# Side-chain swaps in a minibinder against a Bifidobacterium DUF3310 protein

The target was a DUF3310 domain-containing protein from Bifidobacterium.

Target sequence: MSDNVNHPKHYENGPFECVELTRLLSFDWGNVVKYCYRWQSKNGVEDLRKAFWYAKDATMRGMQFYCDLDCDGPHARPLLEHLAEIDWAGLSDVWKALAFGPRQKVLTVLVRKIAELENEKDGE

Starting binder sequence: MPADIPQIEYKIGKRTVQLLQDAEGKYRGVITEGDTTREVFLSDDEDNAYMLIGEEALKLIEKLAN

Computed backbone of the complex, before any changes:
Amino acid sequence: MSDNVNHPKHYENGPFECVELTRLLSFDWGNVVKYCYRWQSKNGVEDLRKAFWYAKDATMRGMQFYCDLDCDGPHARPLLEHLAEIDWAGLSDVWKALAFGPRQKVLTVLVRKIAELENEKDGE
Amino acid sequence: MPADIPQIEYKIGKRTVQLLQDAEGKYRGVITEGDTTREVFLSDDEDNAYMLIGEEALKLIEKLAN
Repeated sequence: MSDNVNHPKHYENGPFECVELTRLLSFDWGNVVKYCYRWQSKNGVEDLRKAFWYAKDATMRGMQFYCDLDCDGPHARPLLEHLAEIDWAGLSDVWKALAFGPRQKVLTVLVRKIAELENEKDGE
Repeated sequence: MPADIPQIEYKIGKRTVQLLQDAEGKYRGVITEGDTTREVFLSDDEDNAYMLIGEEALKLIEKLAN
């Protein structure tokens, strides 16, 4: 029995492959999801800053959220709702904003999370 | 004095960063430290205001990290 099988986090690699969700989204919004999904196992807060950049770019361009509005919306929303329910990566507010809108709220909740992370470091 | 309605608030170290909206729908970004409040932008566009206030907050966070 390996230590990896008994890892204390039940969703060590996430509840589904990240690409199952990002392939349903437009380029910029897919990148927001990618960086938010993996930030804790990748570059930490820097990845959340990248997510903010993509959300800003998508907002400036008026980029649609789903890759195909008629087909991808019904499939993407349940995945986002699930991430919100389990507080994946500590970002339930981000997943809720992505699932239910308004999408510009993503900018707000990302900054709030980044500020919380930096305030925790300065608490010492 | 007009009653500005807070839309967003970020607490970053000793500073508070707020997006406010007036009765005419115009947005103001302000930063408060102690008793001092300064305006950092005005915007008529909601998306622009949300982007600008986020950028101001991230600039302050960057300064704290350094």

No binding experiment backs these results; the structures and outcomes are all predictions.

## The first strand and the start of the helix

Round 1 paired the binder swaps Y10F and A57I, and predicted affinity fell sharply. Y10, on the first strand, had rested against target T108, V111 and R112, while A57, on the helix, had only grazed target V111. The variant could not be placed reliably, so neither swap could be singled out. The starting sequence remained the working design.

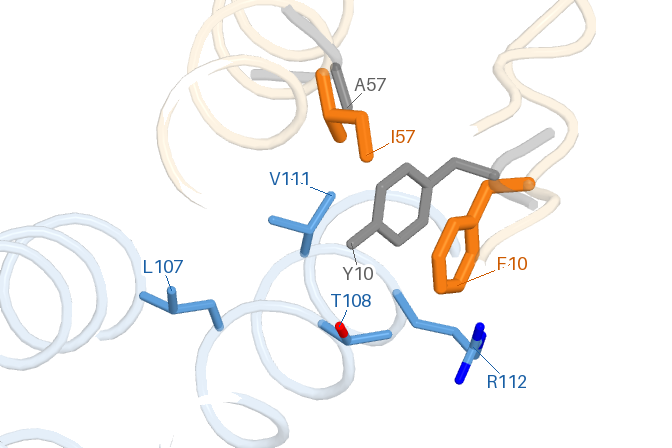
Y10F and A57I are overlaid on the earlier pose, with old side chains gray, new ones orange, and target L107, T108, V111 and R112 blue. The close-ups each come from a single predicted structure, whose polar contacts are dashed; the text follows the consensus of the predictions, so the two can differ.

In round 2, D47T was predicted to stabilize the complex. This helix position kept its contact with target T59 and gained a hydrogen bond to target Q104. Threonine offers a hydroxyl and a methyl group without a charge, which probably suited these neutral, polar neighbors. T47 entered the working design.

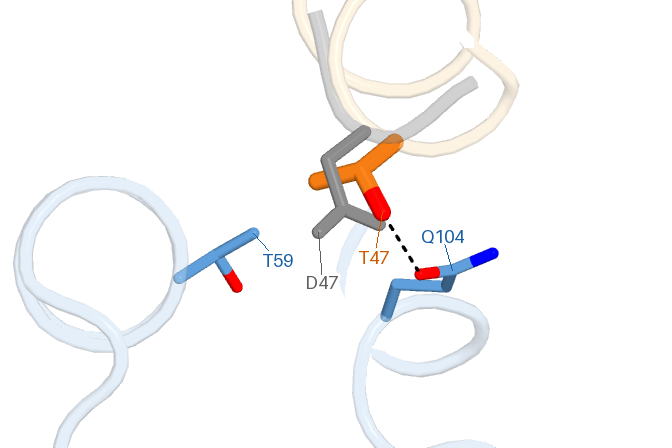
D47T is shown with target T59 and Q104.

Round 3 tried M51I, and computed binding went up greatly. Methionine had touched target K56, T59 and M60; isoleucine kept K56 and M60 but gave up T59. The contacts alone did not explain the gain, though a branched side chain with less flexibility to lose may have settled more cheaply into place. I51 was carried forward.

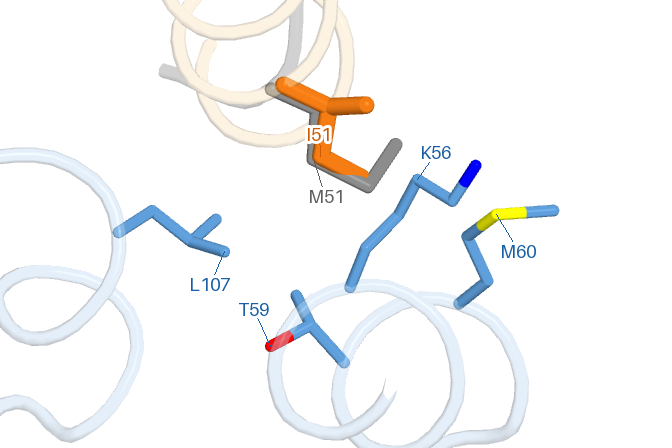
M51I appears beside target K56, T59, M60 and L107.

With Y50V in round 4, predicted affinity fell steeply. The tyrosine, also on the helix, had by then only brushed target Q104 and T108, yet the valine variant had no dependable pose. Such light contacts left the size of the loss unexplained, and Y50 stayed.

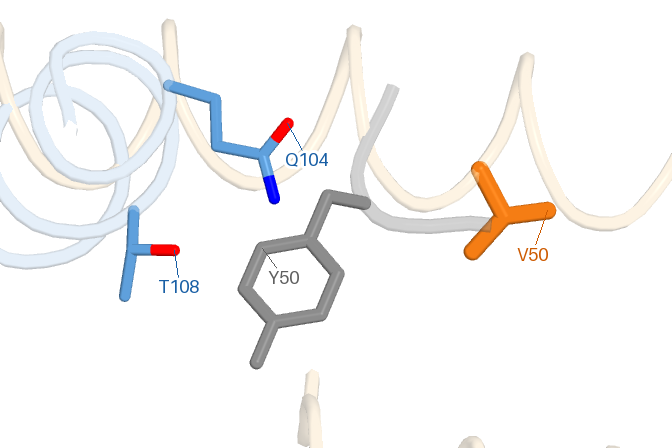
Y50V is laid onto the earlier pose near target Q104 and T108.

## The N-terminus and the first strand

Round 5 introduced M1S, which was predicted to destabilize the complex severely. M1 lay in the binder's terminal loop and made no lasting contact with the target, so nothing at the interface accounted for the variant's uncertain placement. The swap was dropped.

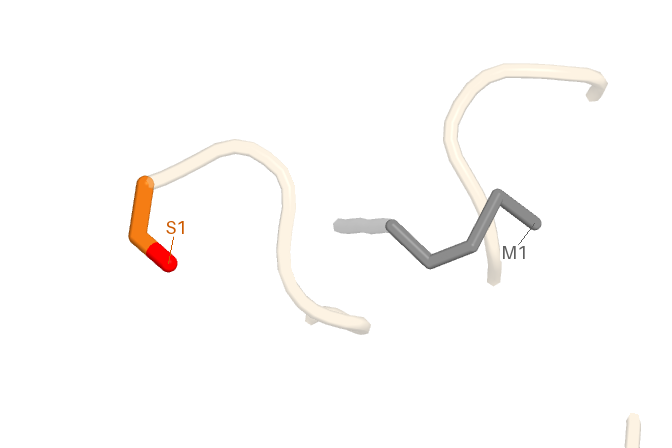
M1S is overlaid on the earlier pose, with no target residue near enough to draw.

Round 6 tested Y10F alone, and computed binding went down. Phenylalanine still lay against target T108, V111 and R112. Elsewhere, binder L64 gained contact with target D122, while binder L58 lost a backbone hydrogen bond to target R49. The rings differ only by a hydroxyl, so that group may have helped set the binder's position. Y10 was retained. The milder loss than in round 1 hinted that A57I had added harm, although the background sequences differed.

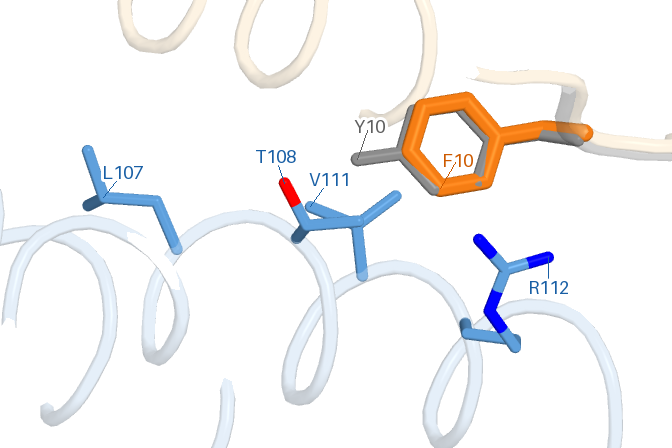
Y10F is shown against target L107, T108, V111 and R112.

## The middle and far end of the helix

In round 7, L58F sent predicted affinity far down. Leucine had nestled against target F52, V111 and I114, a hydrophobic patch, and made the backbone hydrogen bond to target R49. No trustworthy pose emerged with phenylalanine, perhaps because its rigid ring did not fit there. L58 stayed.

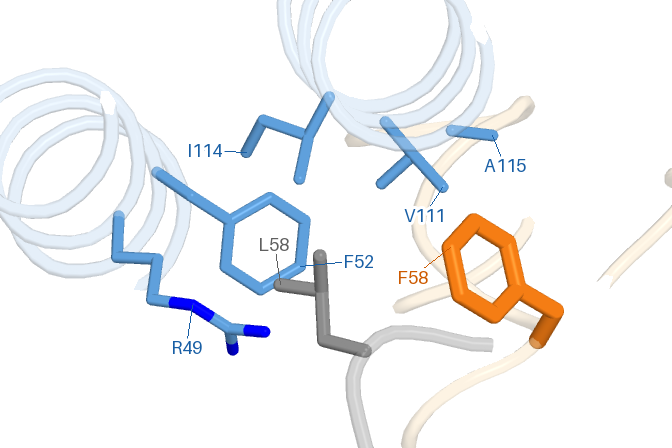
L58F is placed on the earlier pose among target R49, F52, V111, I114 and A115.

Round 8 tried L58D, and computed binding dropped heavily. The binder adopted a different pose, in which aspartate formed a salt bridge with target R112 in place of leucine's contacts. Burying a charge among nonpolar groups is costly, so this round and the previous one suggested a need for both hydrophobicity and the right shape. The working design was unchanged.

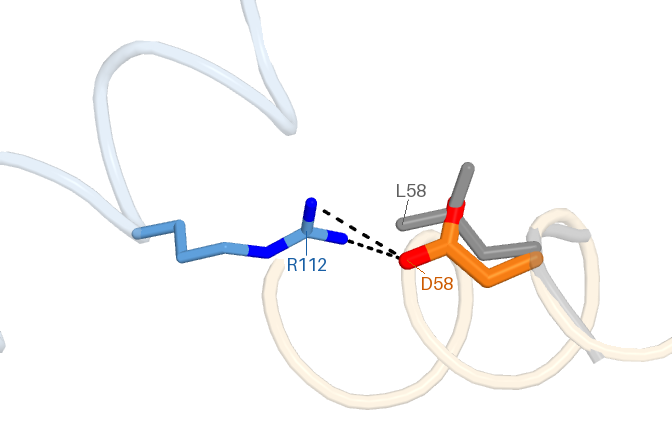
L58D is shown with target R112, with the old binder laid onto the new pose.

G54W and E55W, combined in round 9, were predicted to destabilize the complex greatly. G54 had skimmed target F52 and V111, while E55 had leaned on target F52 and formed a salt bridge with target K56. The variant found no reliable placement and was discarded. Crowding, loss of the charge pair, or both could have been responsible.

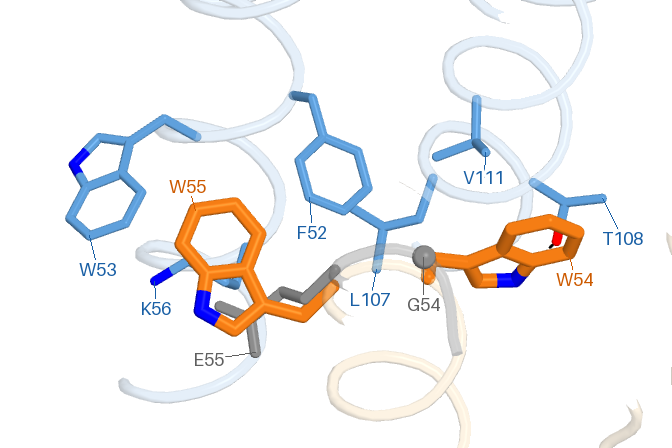
G54W and E55W appear with target F52, W53, K56, L107, T108 and V111.

Round 10 brought I61E, and predicted affinity fell a long way. Isoleucine had sat against target I114, A115 and E118. Glutamate would have put a negative charge beside nonpolar side chains and another acid, a plausible cause, though the new pose was too uncertain to tell. I61 was kept.

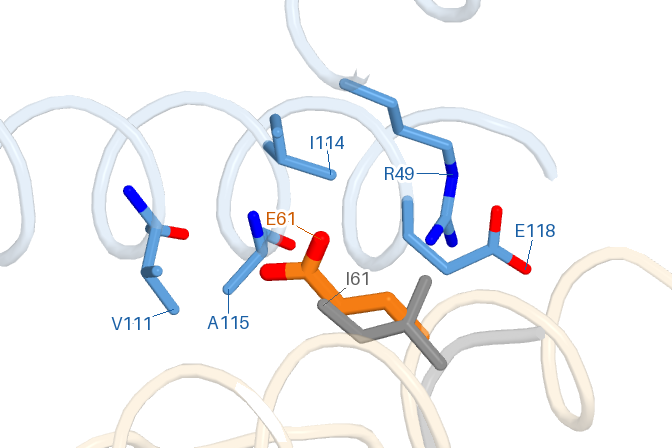
I61E is overlaid on the earlier pose near target R49, V111, I114, A115 and E118.

## Around target Q104 and N119

After T47I in round 11, computed binding went down sharply. Isoleucine branches like threonine but lacks its hydroxyl, so it probably forfeited the hydrogen bond to target Q104. The variant could not be positioned with confidence, and T47 remained.

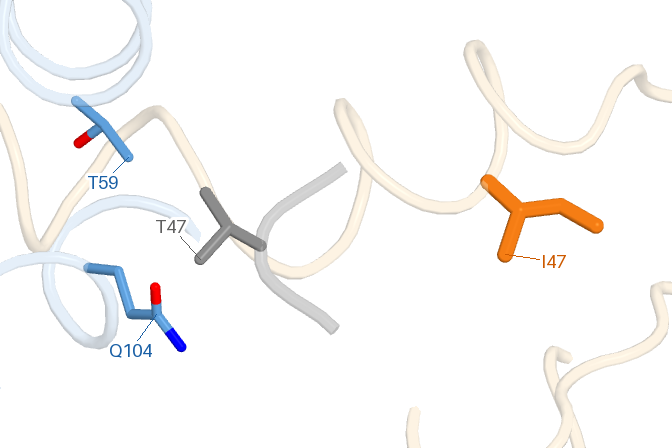
T47I is laid onto the earlier pose beside target T59 and Q104.

Round 12, K11I, left predicted affinity essentially unchanged. Both residues made a backbone hydrogen bond from the first strand to target N119. A bond through the main chain can survive a change of side chain, which likely explained the tolerance. The working design kept K11.

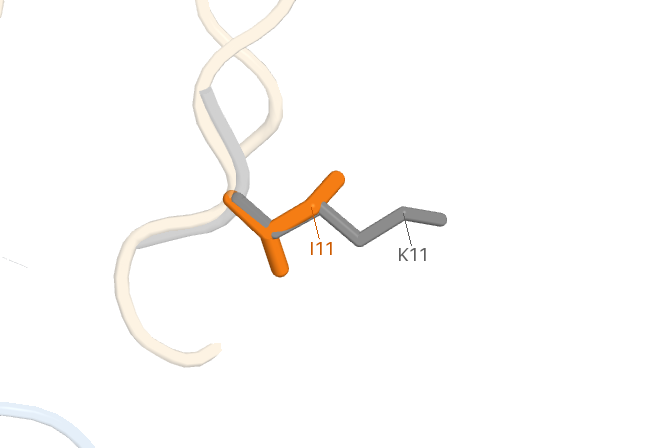
K11I is shown with no target residue close enough to draw.

Round 13 combined L42E and Y50V, and the pair was predicted to stabilize the complex. V50 settled against target L107, whereas tyrosine had only brushed target Q104 and T108, and binder T47 added packing against target Q104. Position 42, on the binder's fourth strand, had no steady target contact before or after.

Y50V alone had fared badly in this same background in round 4, so L42E apparently changed its effect, by a route the contacts did not reveal. Because L42E was never tried alone, its independent worth stayed unknown. Both swaps joined the working design.

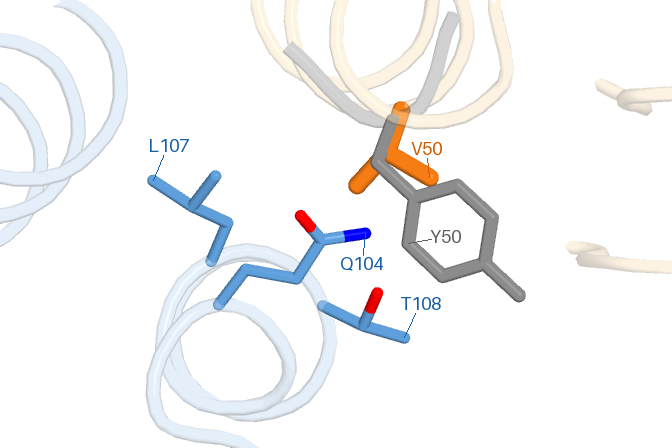
Y50V appears with target Q104, L107 and T108.

## The helix face and its C-terminal tip

With G54I and A65R in round 14, predicted affinity fell steeply. Both old residues had scarcely reached the target. I54 now pressed on target F52, L107, T108 and V111, while R65 formed a salt bridge with target E118 but approached the target's positively charged R49 and K121.

Binder Y10 traded packing on target T108 for a hydrogen bond to its backbone, and binder T47 and V50 lost their packing on target Q104 and L107, respectively. Bulk at 54 may have displaced these neighbors, or charge repulsion at 65 may have outweighed the new contacts. Neither swap was kept.

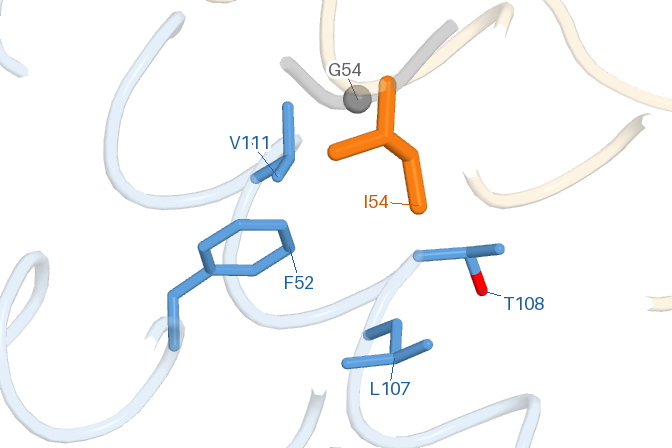
G54I is shown among target F52, L107, T108 and V111.

Round 15 paired T47E with G54A, and computed binding went down. Alanine made firmer contact with target F52 than glycine had, while E47 lay against target T59 and lost threonine's hydrogen bond and packing with target Q104. That loss fitted the other results at position 47, but alanine's share could not be separated. The pair was set aside.

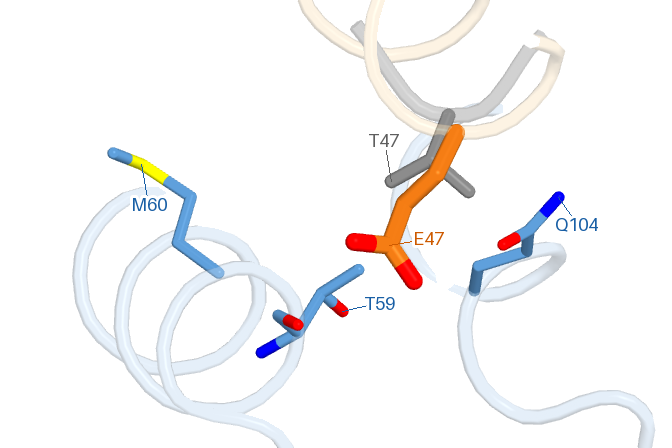
T47E appears beside target T59, M60 and Q104.

In round 16, G54F and E55I were predicted to destabilize the complex severely. As in round 9, a large ring replaced the glycine near target F52 and V111, and the acid that paired with target K56 was removed. No credible pose resulted, and either swap could have been the cause. The working design stood.

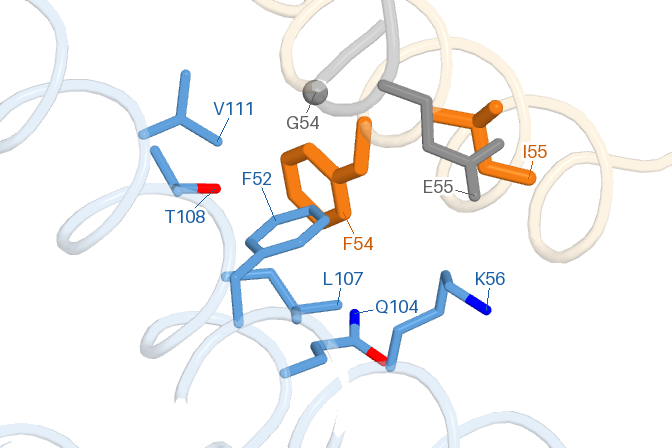
G54F and E55I are overlaid on the earlier pose with target F52, K56, Q104, L107, T108 and V111.

Round 17 tried A65H, and computed binding held about level. Alanine had just grazed target E118 and K121; histidine rested on both and hydrogen-bonded to that glutamate. At the helix tip, these contacts may merely have replaced interactions with water. A65 was retained.

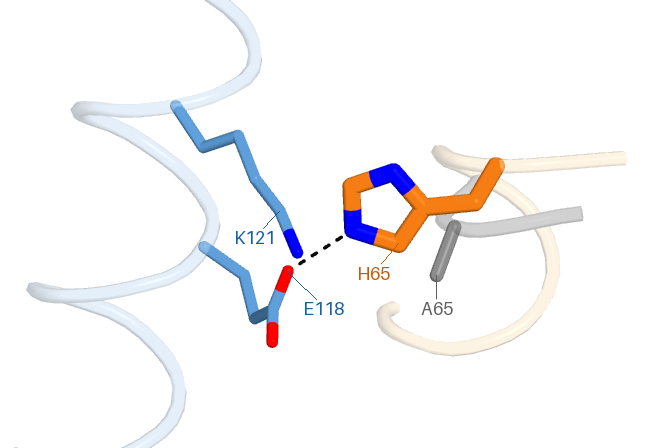
A65H is shown with target E118 and K121.

## The whole interface

The best design overall was the working design from round 13, carrying L42E, D47T, Y50V and M51I. Its pose was modelled with confidence, and its predicted affinity stood far above that of the start.

Final binder sequence: MPADIPQIEYKIGKRTVQLLQDAEGKYRGVITEGDTTREVFESDDETNAVILIGEEALKLIEKLAN

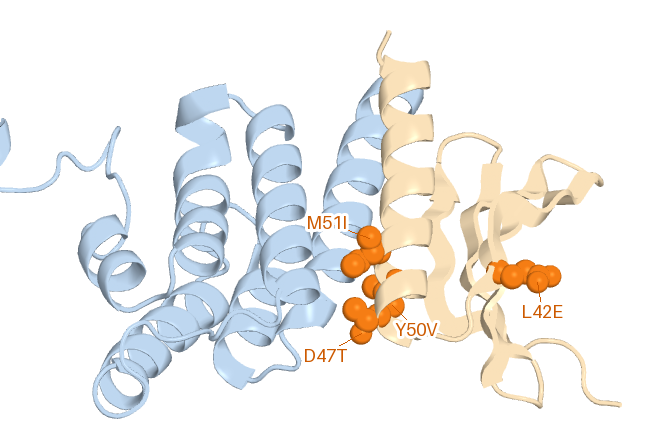
The final complex is shown with the target pale blue, the binder pale orange, and side chains that differ from the start as orange spheres.

The predictions favored a binder helix with medium-sized aliphatic side chains: I51 against target K56 and M60, L58 against target F52, V111 and I114, and I61 against target I114, A115 and E118. Valine at 50, against target L107, was favored only alongside binder E42.

Polar contacts framed this surface. Threonine was the best residue tried at 47, where it bonded to target Q104. Binder E55 and E62 paired with target K56 and R49, respectively, although neither acid was tested in isolation. On the strand side, tyrosine was preferred to phenylalanine at 10, and binder K11 and G13 held target N119 through backbone hydrogen bonds.

The predictions argued against an acid at 58 or 61, phenylalanine at 58, and giving up the hydroxyl at 47. They also favored leaving glycine at 54, with the caveat that every larger residue tried there came with a second swap.